The target is a protein from Enterobacterales known as Toxin, possibly just one domain of it.

Target sequence: MYKLSGKAVEDFRGIYDYTLGKFGEEQADRYTDSLGIFLDTLSQMPEIGQDYDAIPEVKKIAFRFHTVYYVIRVDDILIARILHQLMEPRRHW

Starting nanobody, numbered sequentially along the chain: QVQLQESGGGLVQPGGSLRLSCAASGTFSSFRYVGWYRQAPGKERELVASIIGKGKTIYAESVEGRFTISRDNVKNTLYLQMNSLKPEDTAMYYCRDFSTGSWGQGTQVTVSS

This is the structural model for those sequences.
Amino acid sequence: MYKLSGKAVEDFRGIYDYTLGKFGEEQADRYTDSLGIFLDTLSQMPEIGQDYDAIPEVKKIAFRFHTVYYVIRVDDILIARILHQLMEPRRHW
Amino acid sequence: QVQLQESGGGLVQPGGSLRLSCAASGTFSSFRYVGWYRQAPGKERELVASIIGKGKTIYAESVEGRFTISRDNVKNTLYLQMNSLKPEDTAMYYCRDFSTGSWGQGTQVTVSS
């Protein structure tokens, strides 16, 4: 379905930690559960993302307050990064 | 502050298995938000497996399907079961308690012929 790069698993963890600290466990669970479902759905229709001009073969798509950067592979998608929408993507790759 | 101690590392042949343990001592946390990191020589420390709320687990692609993170609530011990080990898995392995930010001292895993 989808796979998380090493940086993306840290991104996912960081989203949980931030949301937990700011809004509590229920909100952290809901946001990351929804993110997981979104990534799974995205893996089934991966062409719906936009091309990310700065890096060939990378697609991007918004999920609420984050942008998901991913690569389409033969049998899955690789989530490269999950960055907050206000962050400069090239500085965090 | 909790103190964390990893154990179970060692030398193993490719395709082998190891089970790492992380025990907490001192002033105890709930061990609810935990993970395993690794650091190979010359590389950054990377998160490979984590438990988040309601026991949900997340894995980096490099280990998914081969490693299993788990927790024993009675013993307050975190485990990492590592199967189908590869030379690329050679690293110092650390557990982390995210609620305190605490790290263990690490346990070495070496996968070599």
């Amino acid at each position: 379905m989808y796979k998380l790069s090493g940086k993306a698993v840290e991104d996912f963890r960081g989203i949980y930690d931030y949301t937990l600290g700011k809004f509590g466990e229920e909100q952290a669970d809901r946001y990351t559960d929804s993110l997981g479902i979104f990534l799974d759905t995205l893996s089934q229709m991966p062409e719906i993302g936009q091309d990310y001009d700065a890096i060939p073969e990378v697609k991007k798509i918004a999920f609420r307050f984050h942008t998901v950067y991913y690569v389409i592979r033969v049998d899955d998608i690789l989530i490269a990064r999950i960055l907050h929408q206000l962050m400069e993507p090239r500085r965090h790759w | 502050q909790v103190q964390l101690q990893e154990s179970g590392g060692g030398l193993v042949q490719p395709g082998g298995s190891l089970r790492l343990s992380c025990a907490a001592s001192g002033t105890f946390s709930s061990f609810r938000y935990v993970g395993w990191y690794r650091q190979a020589p010359g590389k950054e420390r990377e998160l490979v497996a984590s438990i988040i709320g309601k026991g949900k687990t997340i894995y980096a692609e490099s280990v998914e399907g081969r490693f299993t993170i788990s927790r024993d609530n009675v013993k307050n011990t975190l485990y990492l079961q590592m199967n189908s080990l590869k030379p690329e898995d050679t690293a110092m392995y650390y557990c982390r308690d995210f609620s305190t930010g605490s790290w263990g001292q690490g346990t070495q895993v070496t996968v070599s012929s």

All structures and binding outcomes here are computed predictions, and none comes from an experiment.

## Mutant 1: p.Ile58Val

The binder's Ile58, in CDR2, rests against Val9, Phe12 and Arg13 on a target helix. With valine in its place, the nanobody is predicted to bind more weakly than the starting design, which remains the reference (the best design so far).

Valine still reaches target Val9 and Phe12 but not Arg13. Hydrogen bonds also disappear, from binder Ser50 and the Ile51 backbone to target Arg13, and from binder Tyr33 to target Glu25. One carbon shorter, valine probably fills this space less well.

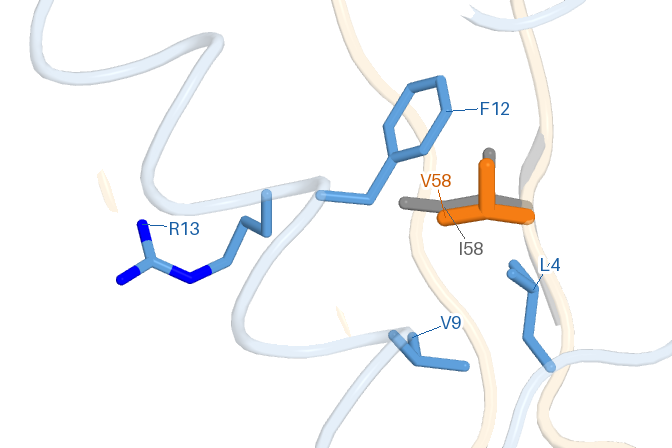
The p.Ile58Val replacement near target Leu4, Val9, Phe12 and Arg13, with the old side chain gray, the new one orange and target residues blue. Dashes in these pictures mark polar contacts in a single prediction; the text follows the consensus of the predictions, so the two can differ.

## Mutant 2: p.Gly101Lys

Gly101 lies in the binder's CDR3 and has no lasting contact with the target. Predicted binding is weaker with lysine here, so the reference stands.

The lysine does not engage the target either. Losing glycine's backbone freedom might affect the loop, but the contacts offer no explanation.

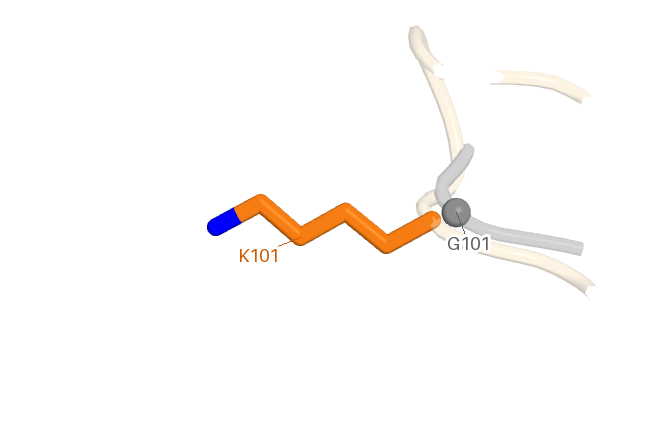
The p.Gly101Lys replacement, with no target residue near enough to draw.

## Mutant 3: p.Ile52Tyr and p.Gly101Lys

The same lysine is now paired with a replacement of CDR2 Ile52, which lies against target Arg13 and Tyr16. This mutant is predicted to bind more tightly and becomes the reference, carrying both replacements forward.

Tyr52 sits against target Phe12 and Tyr16, while Lys101 remains out of contact. Binder Tyr33 trades its hydrogen bond to target Glu25 for bonds to Arg13 and Asp17, and binder Ser50 and Ile51 lose theirs to target Arg13. Since the lysine alone was unfavorable, the tyrosine probably supplies the gain, perhaps by fitting this aromatic patch better than the β-branched isoleucine.

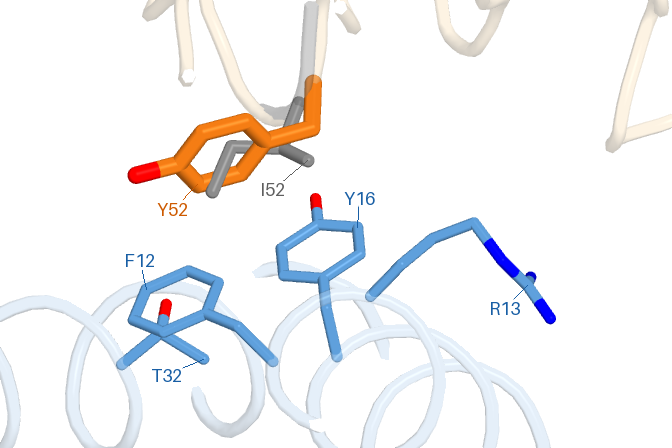
The p.Ile52Tyr replacement with target Phe12, Arg13, Tyr16 and Thr32.

## Mutant 4: p.Ser99Asn

The binder's Ser99, in CDR3, makes no consistent contact with the target. Asparagine leaves predicted binding about the same and is not kept.

It only grazes target Leu20, a nonpolar partner with little to offer an amide. The salt bridge from binder Arg32 to target Glu25 is lost, which suggests that this pairing is not essential.

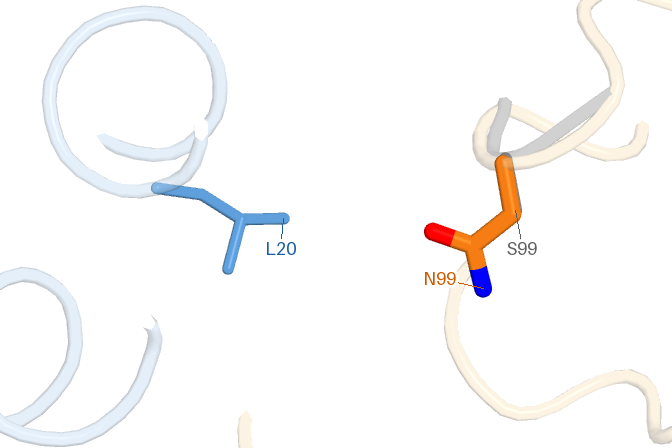
The p.Ser99Asn replacement beside target Leu20.

## Mutant 5: p.Val34Ala

Val34, in the binder's CDR1, has no regular partner on the target. The alanine mutant is predicted to bind more tightly, and it takes over as the reference.

Ala34 makes no direct contact either, but other binder residues adjust. Tyr52 gains target Arg13, Lys56 gains target Phe12, and Ile58 moves from target Leu4 to Val9, while binder Tyr33 releases target Arg13. The effect is probably indirect: this position usually faces a nanobody's core, where a smaller side chain could let the loops settle differently.

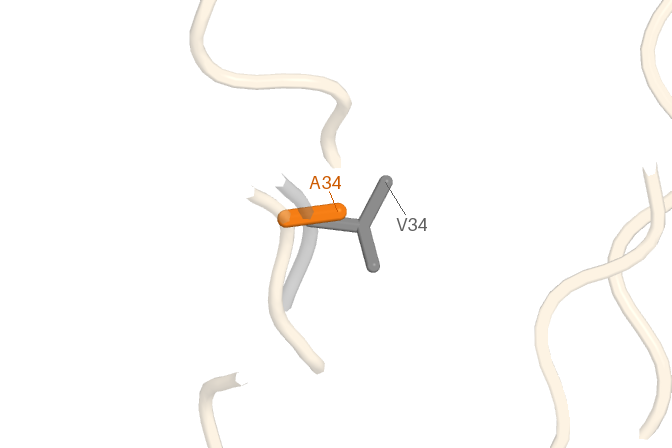
The p.Val34Ala replacement, with no target residue within drawing range.

## Mutant 6: p.Lys56Asn

Lys56, in CDR2, lies along target Phe12 and Thr32 and forms a salt bridge with Asp33. Changing it to asparagine weakens predicted binding, so lysine stays.

Asn56 hydrogen-bonds to target Asp33, but it has no charge and no longer lies against Phe12 or Thr32. Lysine offers a long hydrocarbon stem as well as a charged tip, and losing both is the likely cost.

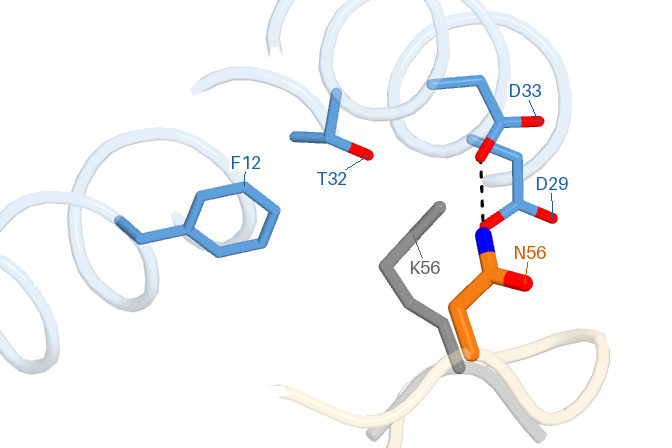
The p.Lys56Asn replacement among target Phe12, Asp29, Thr32 and Asp33.

## Mutant 7: p.Tyr52Gly

In the reference, binder Tyr52 nestles among target Phe12, Arg13 and Tyr16. With glycine there, the nanobody is predicted to bind far more weakly, and the mutant is dropped.

The binder can no longer be placed reliably on the target, so there are no new contacts to interpret. Removing the side chain presumably leaves a central gap and may loosen CDR2.

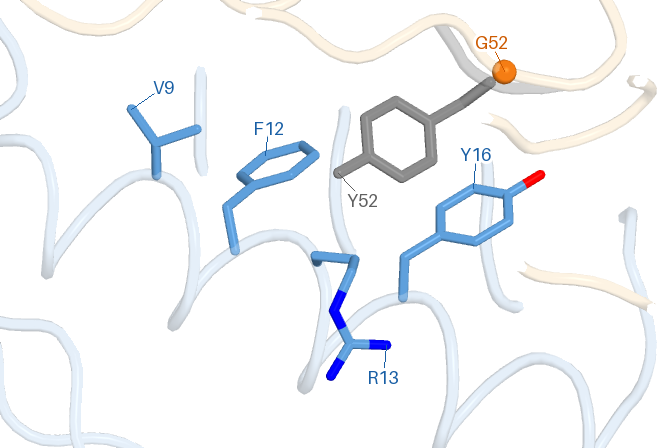
The p.Tyr52Gly mutant laid onto the reference pose, with target Val9, Phe12, Arg13 and Tyr16.

## Mutant 8: p.Tyr33Trp and p.Ser50Asn

CDR1 Tyr33 leans on target Tyr16, Asp17 and Leu20 and hydrogen-bonds to Asp17, while CDR2 Ser50 just brushes target Val9. Together these replacements give far weaker predicted binding, and neither is retained.

The binder shifts on the target. Trp33 now meets target Phe12, Arg13 and Tyr16, and Asn50 still only brushes Val9. Binder Tyr37 loses its hydrogen bond to target Glu10, and binder Leu47 and Tyr52 come away from target Arg13. Extra bulk may force the shift, but the effects of the two replacements cannot be separated.

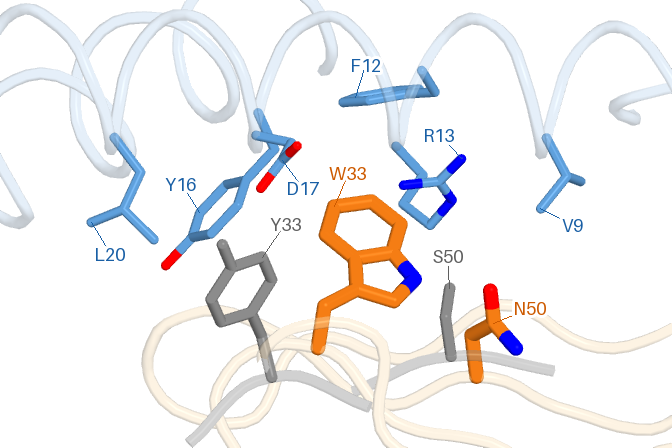
The p.Tyr33Trp and p.Ser50Asn replacements with target Val9, Phe12, Arg13, Tyr16, Asp17 and Leu20.

## Mutant 9: p.Tyr52Arg and p.Phe98Leu

Binder Tyr52, with its contacts to target Phe12, Arg13 and Tyr16, is replaced along with CDR3 Phe98, which also presses on target Arg13. The mutant is predicted to bind much more weakly, leaving the reference in place.

No dependable binding arrangement emerges. Arginine would bring a positive charge close to target Arg13, and leucine removes an aromatic face from beside it. Either could be responsible.

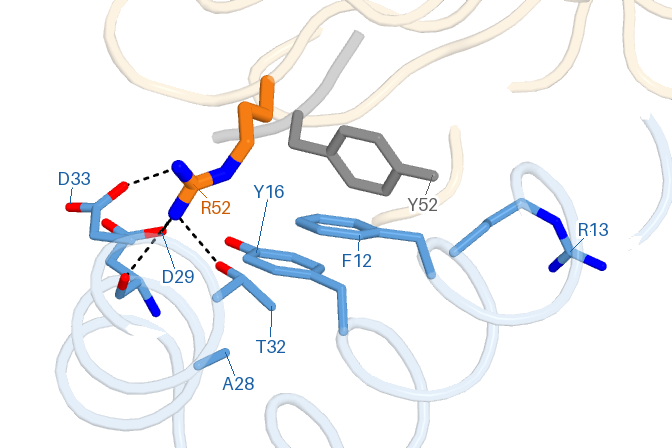
The p.Tyr52Arg replacement with nearby target residues, including Phe12, Arg13, Tyr16 and Asp33.

## Mutant 10: p.Tyr52Leu

Here leucine alone replaces the binder's tyrosine against target Phe12, Arg13 and Tyr16. Predicted binding is essentially unchanged, and the reference keeps Tyr52.

Leu52 holds on to target Phe12 and Tyr16, while binder Tyr33 picks up Arg13. A sizeable nonpolar side chain seems sufficient, even without a ring. Binder Lys56 loses its salt bridge to target Asp33, but binder Arg96 is no longer close to the like charge of target Arg13, so these changes may offset each other.

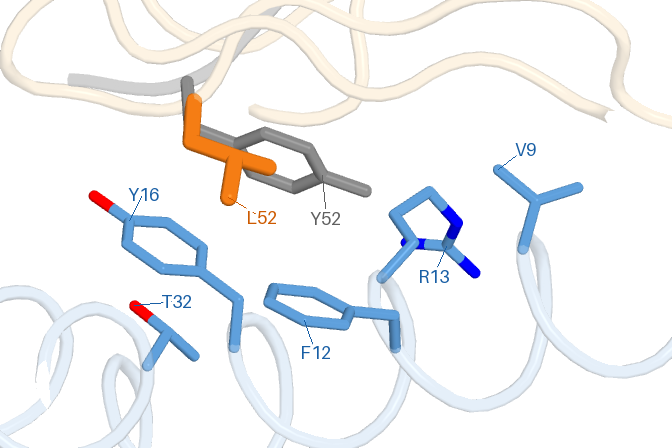
The p.Tyr52Leu replacement with target Val9, Phe12, Arg13, Tyr16 and Thr32.

## Mutant 11: p.Phe98Asp

The ring of binder Phe98 lies against the positively charged target Arg13. With aspartate instead, the nanobody is predicted to bind far more weakly, so phenylalanine stays.

Asp98 does form a salt bridge with target Arg13, but the surrounding contacts rearrange. Binder Tyr33 leaves target Tyr16 and Leu20 for Arg13, and binder Tyr37 switches its hydrogen bond from target Glu10 to Arg13. A charged group must shed water to enter an interface, and this salt bridge apparently does not repay that cost and the lost packing.

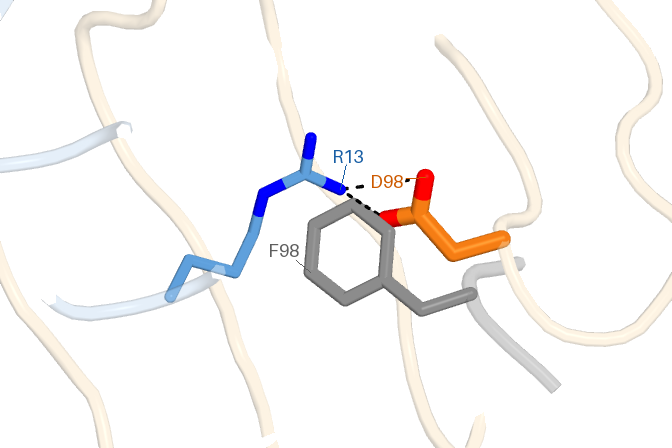
The p.Phe98Asp replacement next to target Arg13.

## Mutant 12: p.Tyr33Asp and p.Tyr59Leu

Binder Tyr33 covers target Tyr16, Asp17 and Leu20, whereas CDR2 Tyr59 only skims target Leu4 and Val9. Weaker binding is predicted for this pair, and it is set aside.

Asp33 of the binder hardly reaches target Tyr16 and Leu20 and lacks the hydrogen bond to Asp17, whose charge it shares. Leu59 stays as marginal as the tyrosine was. The contacts point toward position 33, although neither replacement is tested alone.

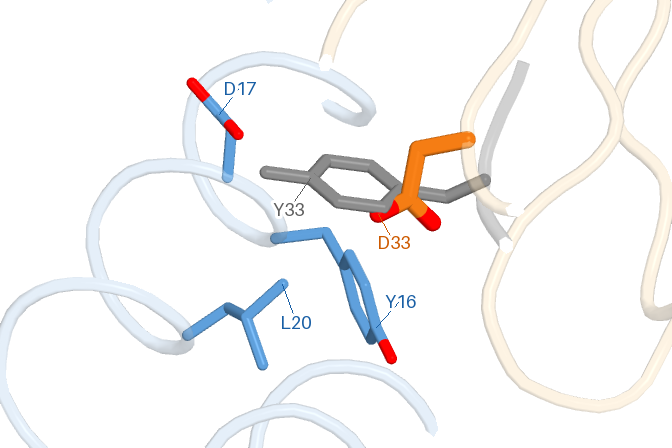
The p.Tyr33Asp replacement with target Tyr16, Asp17 and Leu20.

## Mutant 13: p.Gly53Ser

Gly53, in CDR2, makes only glancing contact with target Tyr16 and Glu25. The serine mutant is predicted to bind about as tightly as the reference and is not adopted.

Ser53 hydrogen-bonds to target Tyr16 and Asp29 and rests against Glu25. These bonds may simply replace ones that the polar groups already made with water, leaving little net gain.

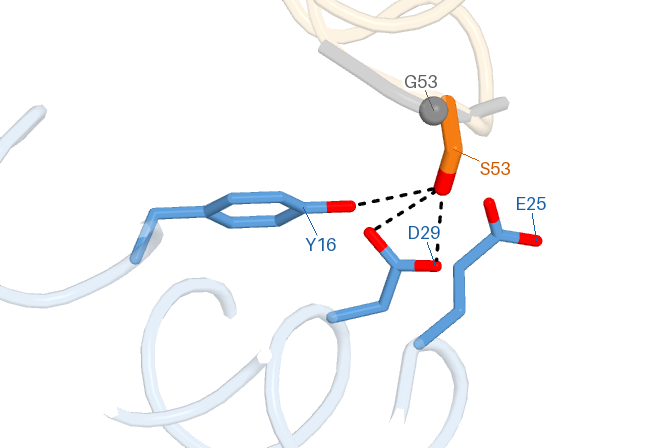
The p.Gly53Ser replacement with target Tyr16, Glu25 and Asp29.

## Mutant 14: p.Tyr52Met

Methionine now takes the place of binder Tyr52 beside target Phe12, Arg13 and Tyr16. It makes little difference to predicted binding, and the reference holds.

Met52 retains only the contact with target Tyr16. As with leucine, binder Tyr33 takes up target Arg13, and binder Arg96 is no longer near it. Nonpolar bulk against target Tyr16 may be the main requirement, with neighbors compensating for the rest.

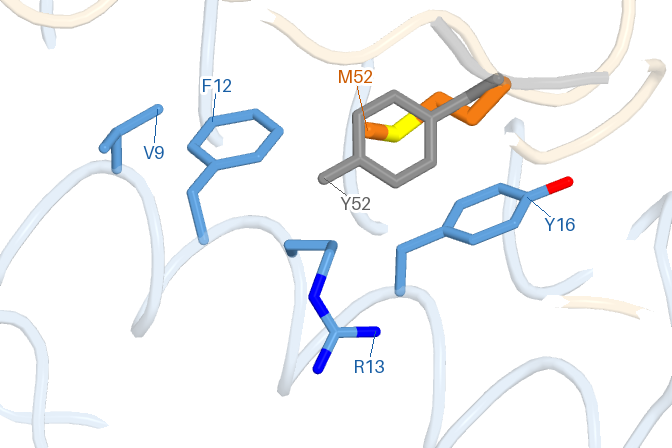
The p.Tyr52Met replacement with target Val9, Phe12, Arg13 and Tyr16.

## Mutant 15: p.Tyr52Arg and p.Phe98Ala

Both binder Tyr52 and Phe98 touch target Arg13, and the tyrosine also meets Phe12 and Tyr16. Predicted binding becomes far weaker when they change to arginine and alanine, and the reference is unchanged.

As in mutant 9, the binder's position is too uncertain to read contacts from. Arg52 is common to both mutants, but so is the loss of Phe98, so the cause remains unresolved.

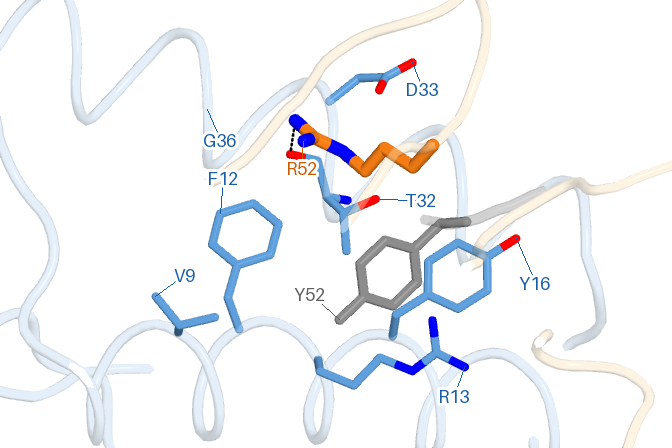
The p.Tyr52Arg replacement amid target residues including Val9, Phe12, Arg13, Tyr16 and Asp33.

## Mutant 16: p.Tyr33Phe and p.Tyr52Glu

Binder Tyr33 hydrogen-bonds to target Asp17 and touches Tyr16 and Leu20, while binder Tyr52 occupies the adjoining Phe12, Arg13 and Tyr16 patch. This mutant is predicted to bind far more weakly and is not carried forward.

Its placement on the target is unreliable. Phenylalanine lacks the hydroxyl for bonding to target Asp17, and glutamate would put a charge against an aromatic surface. Both are plausible costs, and their shares are unknown.

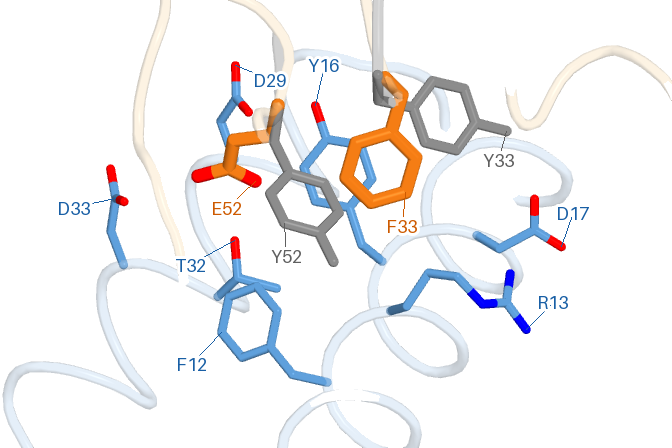
The p.Tyr33Phe and p.Tyr52Glu mutant laid onto the reference pose, with target residues including Phe12, Arg13, Tyr16 and Asp17.

## What the predictions favor

The best design overall is mutant 5, which carries p.Val34Ala, p.Ile52Tyr and p.Gly101Lys. Its interface is modelled with confidence, and it is predicted to bind far more tightly than the starting nanobody.

Final sequence: QVQLQESGGGLVQPGGSLRLSCAASGTFSSFRYAGWYRQAPGKERELVASIYGKGKTIYAESVEGRFTISRDNVKNTLYLQMNSLKPEDTAMYYCRDFSTKSWGQGTQVTVSS

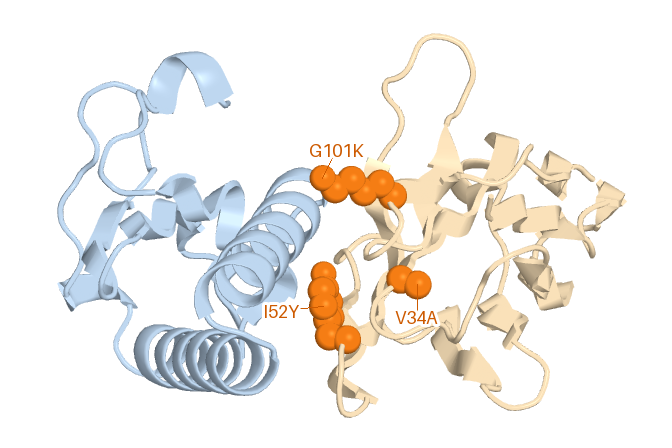
The whole final complex, with the target pale blue, the binder pale orange and side chains that differ from the start shown as orange spheres.

The predictions favor covering the target's helical face from Val9 to Leu20 with substantial, uncharged side chains. Binder position 52 suits tyrosine, leucine or methionine against target Tyr16. Position 58 prefers isoleucine to valine over target Val9 and Phe12, and position 98 prefers phenylalanine to aspartate against target Arg13. Tyrosine at 33 provides both packing and a hydrogen bond to target Asp17, though it was only ever replaced alongside another residue.

Toward the edge, the long, positive binder Lys56 suits target Phe12, Thr32 and Asp33. The framework also contributes contacts that were not directly tested: binder Tyr37 to target Glu10, Leu47 to target Val9 and Arg13, and Glu61 and Glu64 to the target's Lys3 and Arg73 region. Away from the interface, alanine is favored over valine at binder position 34, while Lys101 comes along with no evidence of benefit.

The predictions argue against emptying position 52, shortening 56 or 58, or trading central aromatic rings for charges, although the charges at 33 and 52 were tried only in combination. On this target, an added hydrogen bond or salt bridge is not enough to improve predicted binding, and preserving the packing around target Phe12, Arg13 and Tyr16 appears to matter more.